# Reshaping a minibinder against a DUF5606 domain-containing protein

The surface that the binder covered on its target, a DUF5606 domain-containing protein, was a patch of β-strands bordered by loops. The strands offered nonpolar side chains and exposed backbone, while the loops supplied threonine hydroxyls and a charged lysine.

Target sequence: MNLHGIVSVSGKPGLWRAMAQSKTGFILESLDAQKLKLVVNLNTAKLAALEEITVFGEDEDLKLTDILEKMKALENIPDAKKADGKALRAFFREVAPDHDEEKVYASDIKKIISWFEILKSRPEFNAEPEAAAAETTETETPAE

Starting minibinder, 75 residues: NHRRRRARRLYRAFRREQRPEFERLMDEGSPRMLEDIQQLMLEFLLRRGIESPEDWAFFFDFADEEVMREKARRQ

Predicted starting complex, target first:
Amino acid sequence: MNLHGIVSVSGKPGLWRAMAQSKTGFILESLDAQKLKLVVNLNTAKLAALEEITVFGEDEDLKLTDILEKMKALENIPDAKKADGKALRAFFREVAPDHDEEKVYASDIKKIISWFEILKSRPEFNAEPEAAAAETTETETPAE
Amino acid sequence: NHRRRRARRLYRAFRREQRPEFERLMDEGSPRMLEDIQQLMLEFLLRRGIESPEDWAFFFDFADEEVMREKARRQ
């Protein structure tokens, strides 16, 4: 999967694509049929790049991208709105057997399910990871 | 510089079309003033069919300077 440029915004539901970067922040587009445009200021907004998100593990932190790959193979993913805590926990033990059950909350699991539902039909979710050598972030020199 | 002249023309048009809301935001001066103005600017650009993310970013960088200069002048 390729999740480059896909972010979550604290306090806002859903997922967003970074469309442009200005001096003060980002211009985002929602990953839904509405394609809403949103301006965020980096001084006031908290953004998390999905490709960089980790989940607390018993030994090592777990990559969200690995959890999402395992979710692709499942036949039954709980409904985040209807599933009770036991169902969410049973599900998450299956996709992330090494998660830290003391630090990962049901609300975190619901959020991950909701993200999967947004992502599952998108081409970028099913794409191969970008090759670092050919189309690299080298064009993103921070010295500018 | 063609790009800056276009941005200036767009900014003047934005100011004319959104004068009441722009003035309200400037007068309130909340910590979110610039973000709220930028959201108005984005909606203005979209109504005019300007859909290039690069053009959005360039316009914001130009217009932000103008907004902050205006805010300083009013103080």

All structures and binding outcomes described here were computed rather than measured.

The binder's second helix lay along the target from Lys37 to Thr44, and its third helix reached target Met19 and Lys23. Both helices touched target Ile27 and Val39. Each variant was built from the best design so far, called the parent, and compared with it.

## 1. E35K, W56F and D61E

Binder Glu35 hydrogen-bonded to target Thr44 and the Asn41 backbone, Trp56 rested against target Ile27 and Lys37, and Asp61 hydrogen-bonded to the backbone of target Lys23. Replacing all three greatly reduced predicted binding, and no reliable complex emerged. The reversed charge, smaller ring and longer acid could each have disturbed a contact.

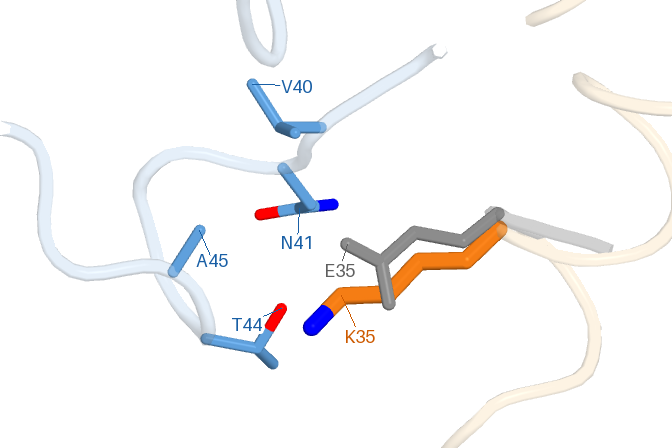
E35K laid onto the parent's pose near target Asn41 and Thr44, with the old side chain gray, the new one orange and target residues blue. In every panel, a dashed line is a polar contact in that particular model; the discussion ignores those that don't recur across predictions.

## 2. P53A

Pro53, in the binder's third helix, sat against target Met19. With alanine there, predicted binding was reduced and the binder's placement became uncertain. The proline ring may have supplied nonpolar contact or local rigidity that a methyl group could not.

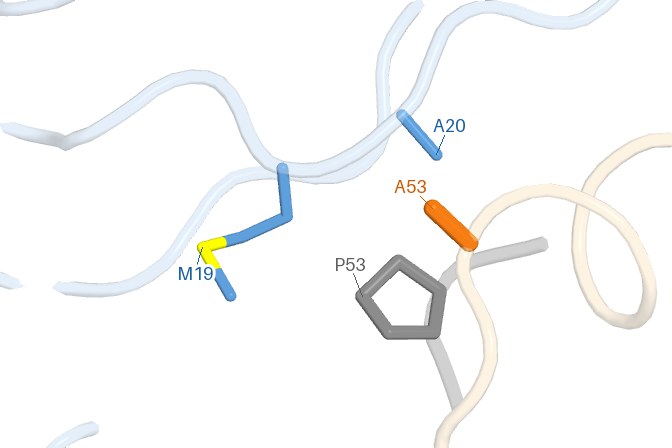
P53A beside target Met19 and Ala20.

## 3. L42Y and E65D

Binder Leu42 nestled among target Ile27, Lys37 and Val39, while Glu65 formed a salt bridge with target Lys23. Predicted binding was sharply reduced, leaving no trustworthy pose. Tyrosine may have been too bulky for the leucine's site, or aspartate too short to reach the lysine.

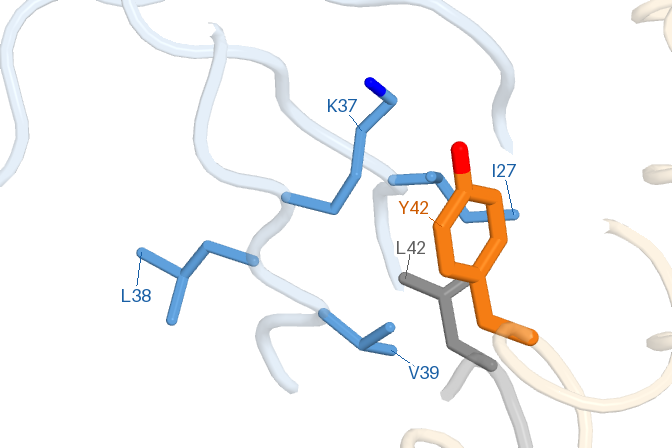
L42Y with target Ile27, Lys37, Leu38 and Val39.

## 4. L42F, P53I and E65R

This variant changed binder Leu42 on the target's nonpolar patch, Pro53 beside target Met19, and Glu65 opposite target Lys23. The result was a large reduction in predicted binding, without a dependable structure. Arginine would be expected to repel the lysine, although crowding by either of the other new side chains was also plausible.

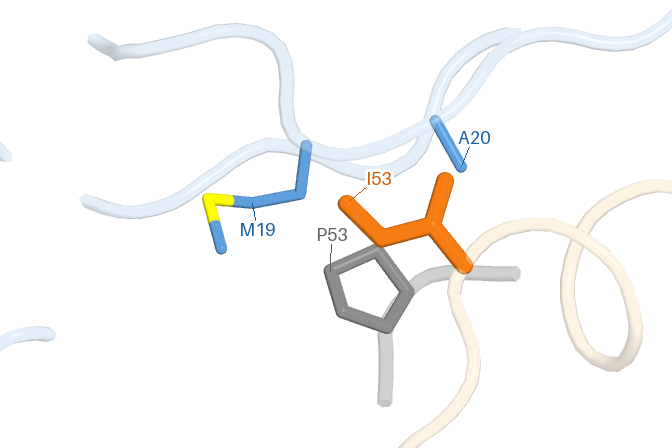
P53I near target Met19 and Ala20.

## 5. R32S and W56Y

Binder Arg32 only grazed target Thr44, whereas Trp56 lay against target Ile27 and Lys37. Together the substitutions reduced predicted binding, and the new contacts could not be assigned. Losing tryptophan's broad ring was a likely cause, but it was never tested alone.

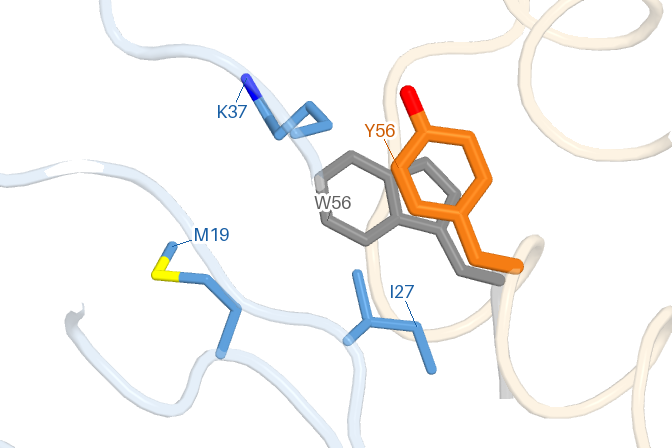
W56Y with target Met19, Ile27 and Lys37.

## 6. R32Y, E54S and K71F

Of these binder residues, Arg32 brushed target Thr44, and Glu54 and Lys71 had no lasting target contact. Predicted binding improved, and this variant became the parent. Tyr32 now packed against target Thr44, while Ser54 and Phe71 found no steady partner. The aromatic ring may have covered the threonine's methyl group better than arginine did, though the gain belonged to the three substitutions together.

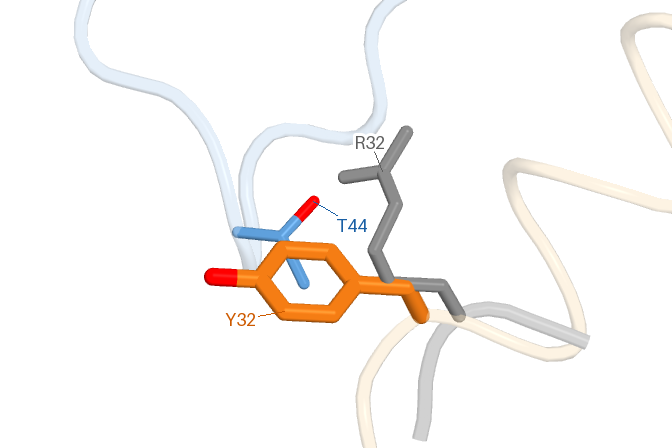
R32Y next to target Thr44.

## 7. A57F and D64N

In the new parent, binder Ala57 lightly touched target Ala20 and Gln21, and Asp64 hydrogen-bonded to target Thr24. Predicted binding was greatly reduced, and the binder could not be placed reliably. An alanine already near the target probably left little room for a phenyl ring, but the asparagine could also have contributed.

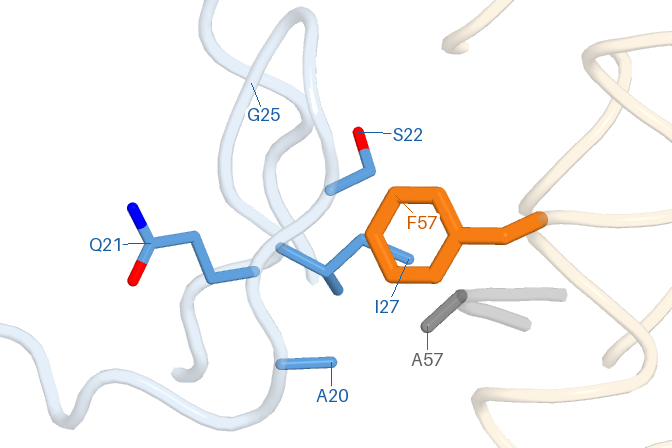
A57F near target Ala20, Gln21, Ser22 and Ile27.

## 8. E35Y and E65G

Binder Glu35 leaned on target Asn41 and hydrogen-bonded to Thr44, while Glu65 paired with target Lys23. Exchanging both glutamates strongly reduced predicted binding and gave no credible pose. Glycine cannot form a salt bridge and tends to loosen helices, and tyrosine may have fitted poorly where a carboxylate had been.

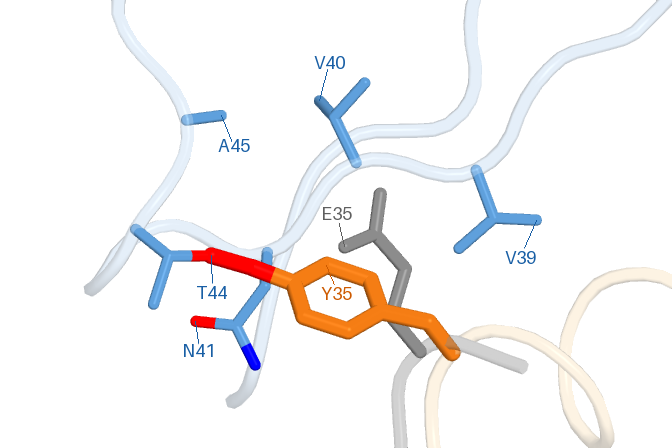
E35Y with target Val40, Asn41 and Thr44.

## 9. Q18Y and S30T

Neither Gln18, in the binder's first helix, nor Ser30, in a binder loop, contacted the target consistently. Predicted binding was improved, so both substitutions were carried forward.

The new residues also made no steady contact. Elsewhere, binder Gln39 gained packing against target Val39 and lost its hydrogen bond to the target Lys37 backbone. These shifts did not clearly explain the gain.

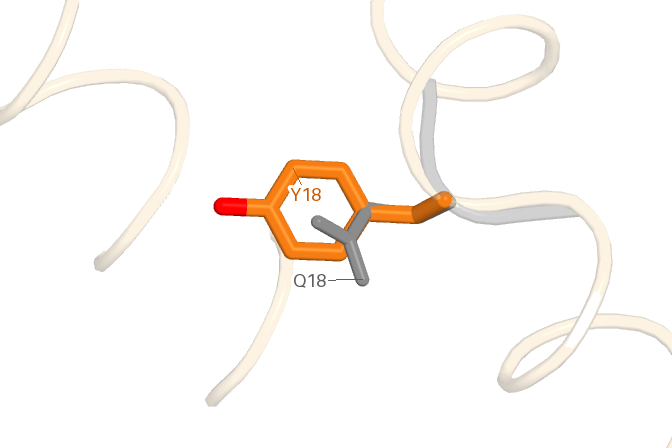
Q18Y, with no target residue close enough to be drawn.

## 10. F60I

Binder Phe60 lay across target Ile27 and Val39. This single substitution improved predicted binding and joined the parent.

Ile60 kept only the contact with target Ile27. Binder Gln39 regained its hydrogen bond to the target Lys37 backbone but stopped packing against Val39. Binder Leu42 lost a contact with target Leu38, and Asp64 lost its hydrogen bond to target Thr24. A smaller nonpolar side chain may have let the helices settle more comfortably, suggesting that fit mattered more than keeping every contact.

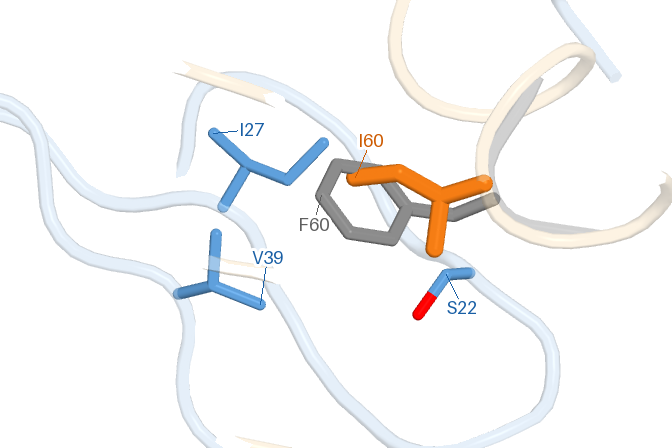
F60I with target Ser22, Ile27 and Val39.

## 11. S54K and D61T

Binder Ser54 had no regular partner, while Asp61 rested on target Ser22 and Lys23 and hydrogen-bonded to the latter's backbone. Predicted binding was greatly reduced.

Lys54 made no steady contact, Thr61 only skimmed the target loop, and the salt bridge from binder Glu65 to target Lys23 disappeared. The aspartate had probably held this loop in position, although adding positive charge at position 54 may have hurt too.

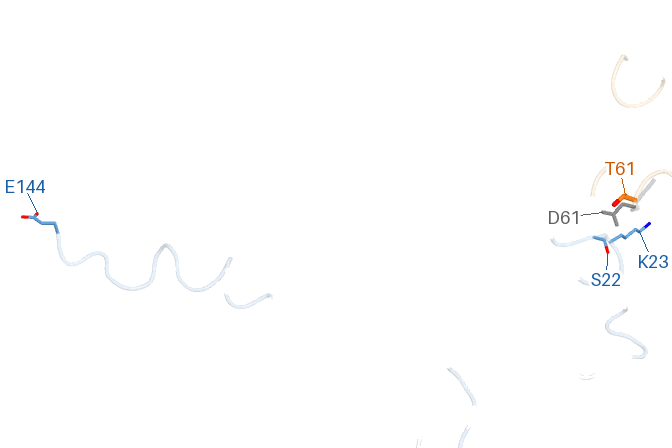
D61T beside target Ser22 and Lys23.

## 12. L42N

Binder Leu42, lodged among target Ile27, Lys37 and Val39, was exchanged for a polar residue of similar size. That change alone sharply reduced predicted binding, and no convincing complex was found. An amide is costly to strip of water against a nonpolar surface, so this site appeared to need hydrophobic character.

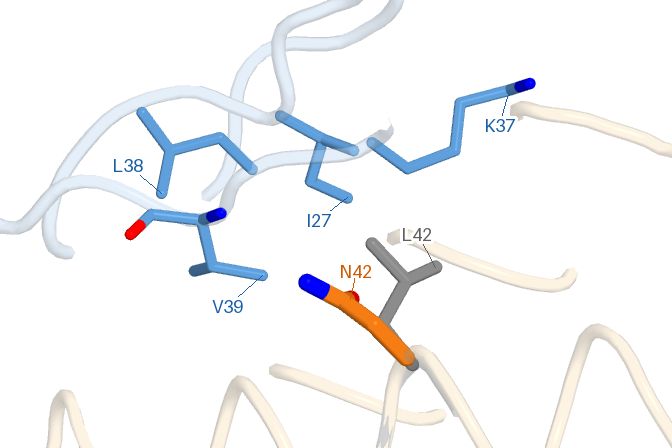
L42N laid onto the parent's pose, with target Ile27, Lys37, Leu38 and Val39.

## 13. P31S, D61L and D64L

Binder Pro31 and Asp64 had only glancing contacts, with target Thr44 and Thr24 respectively, while Asp61 hydrogen-bonded to the target Lys23 backbone. Predicted binding was heavily reduced, and the pose was uncertain. Leucine's side chain cannot accept a hydrogen bond, which pointed again to position 61 without isolating it.

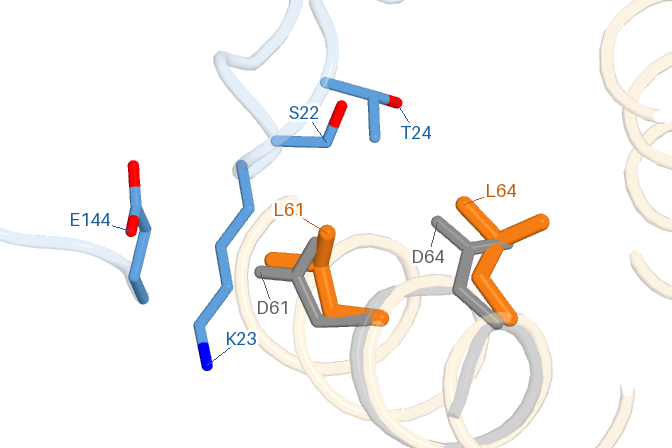
D61L and D64L laid onto the parent's pose near target Ser22, Lys23 and Thr24.

## 14. Q39S, L46E and S54Y

Binder Gln39 hydrogen-bonded to the backbone of target Lys37 and Val39 and touched Leu38. Binder Leu46 lay against target Lys37, and Ser54 had no stable contact. The combination greatly reduced predicted binding.

Ser39 lost hold of the target, Glu46 scarcely reached target Lys37, and Tyr54 brushed target Ala20. Although binder Leu42 gained contact with target Leu38, binder Tyr32 and Glu35 lost their packing on target Thr44 and Asn41, and Gln38 lost its hydrogen bond to target Thr24. Serine was probably too short to reach the strand, which, with the other changes, may have loosened the second helix.

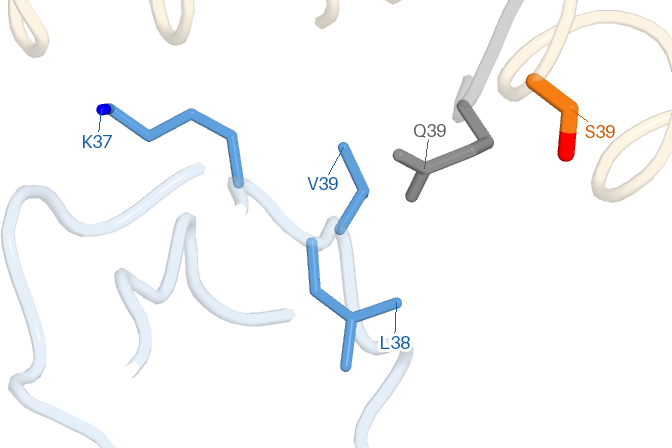
Q39S alongside target Lys37, Leu38 and Val39.

## 15. L42W and L46V

Both binder leucines touched target Lys37, and Leu42 also met target Ile27 and Val39. Predicted binding was much reduced, with no reliable arrangement to inspect. Tryptophan may have overfilled the site, as tyrosine and phenylalanine perhaps had, while valine offered less reach and suits helices less well than leucine.

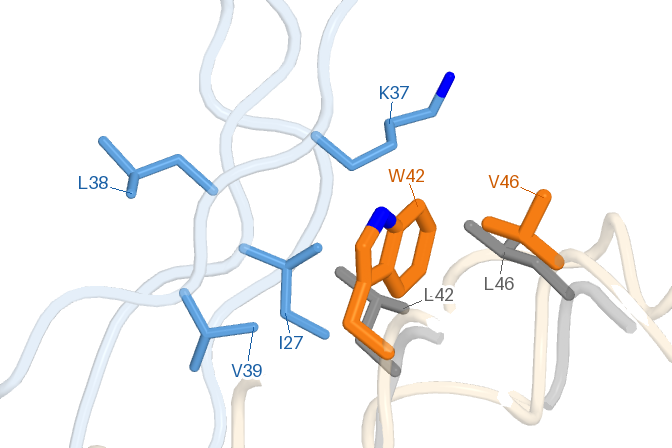
L42W and L46V laid onto the parent's pose, with target Ile27, Lys37, Leu38 and Val39.

## 16. E43N and D64S

Binder Glu43 had no persistent target contact, and Asp64 just grazed target Thr24. The pair of substitutions improved predicted binding and was kept. Neither Asn43 nor Ser64 engaged the target steadily, so the contacts left the gain unexplained.

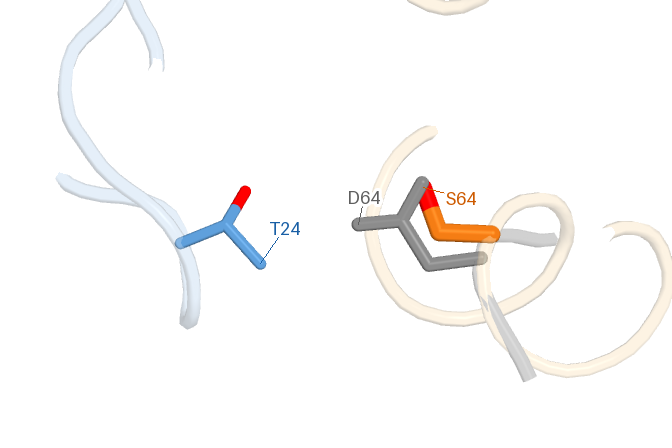
D64S near target Thr24.

## The final design and what the predictions favored

Variant 16 was the best overall, carrying Q18Y, S30T, R32Y, E43N, E54S, F60I, D64S and K71F. Its predicted binding was greatly improved over the start, and its interface was modelled with confidence.

Final sequence: NHRRRRARRLYRAFRREYRPEFERLMDEGTPYMLEDIQQLMLNFLLRRGIESPSDWAFFIDFASEEVMREFARRQ

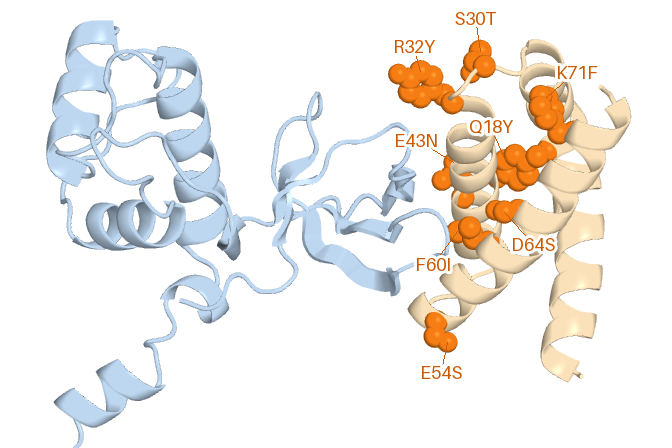
The final complex, with the target pale blue, the binder pale orange and side chains that differ from the start as orange spheres.

The predictions favored a closely fitted nonpolar center over target Ile27, Lys37 and Val39. On the binder, this meant leucines at 42 and 46, tryptophan at 56 and isoleucine rather than phenylalanine at 60, flanked by Pro53 on target Met19 and Tyr32 on target Thr44.

Around that center, they favored polar side chains with the right reach: binder Gln39 to the target strand's backbone, Gln38 to target Thr24, Glu35 to target Thr44, and Asp61 and Glu65 to the backbone and charge of target Lys23. Only positions 42, 53 and 60 were changed alone, so the other preferences were less certain.

The clearest things to avoid were a polar residue at binder position 42 and alanine at 53. Combined substitutions also argued against aromatic bulk at 42 or 57, shortening Gln39, shrinking Trp56 and replacing the acids at 35, 61 and 65.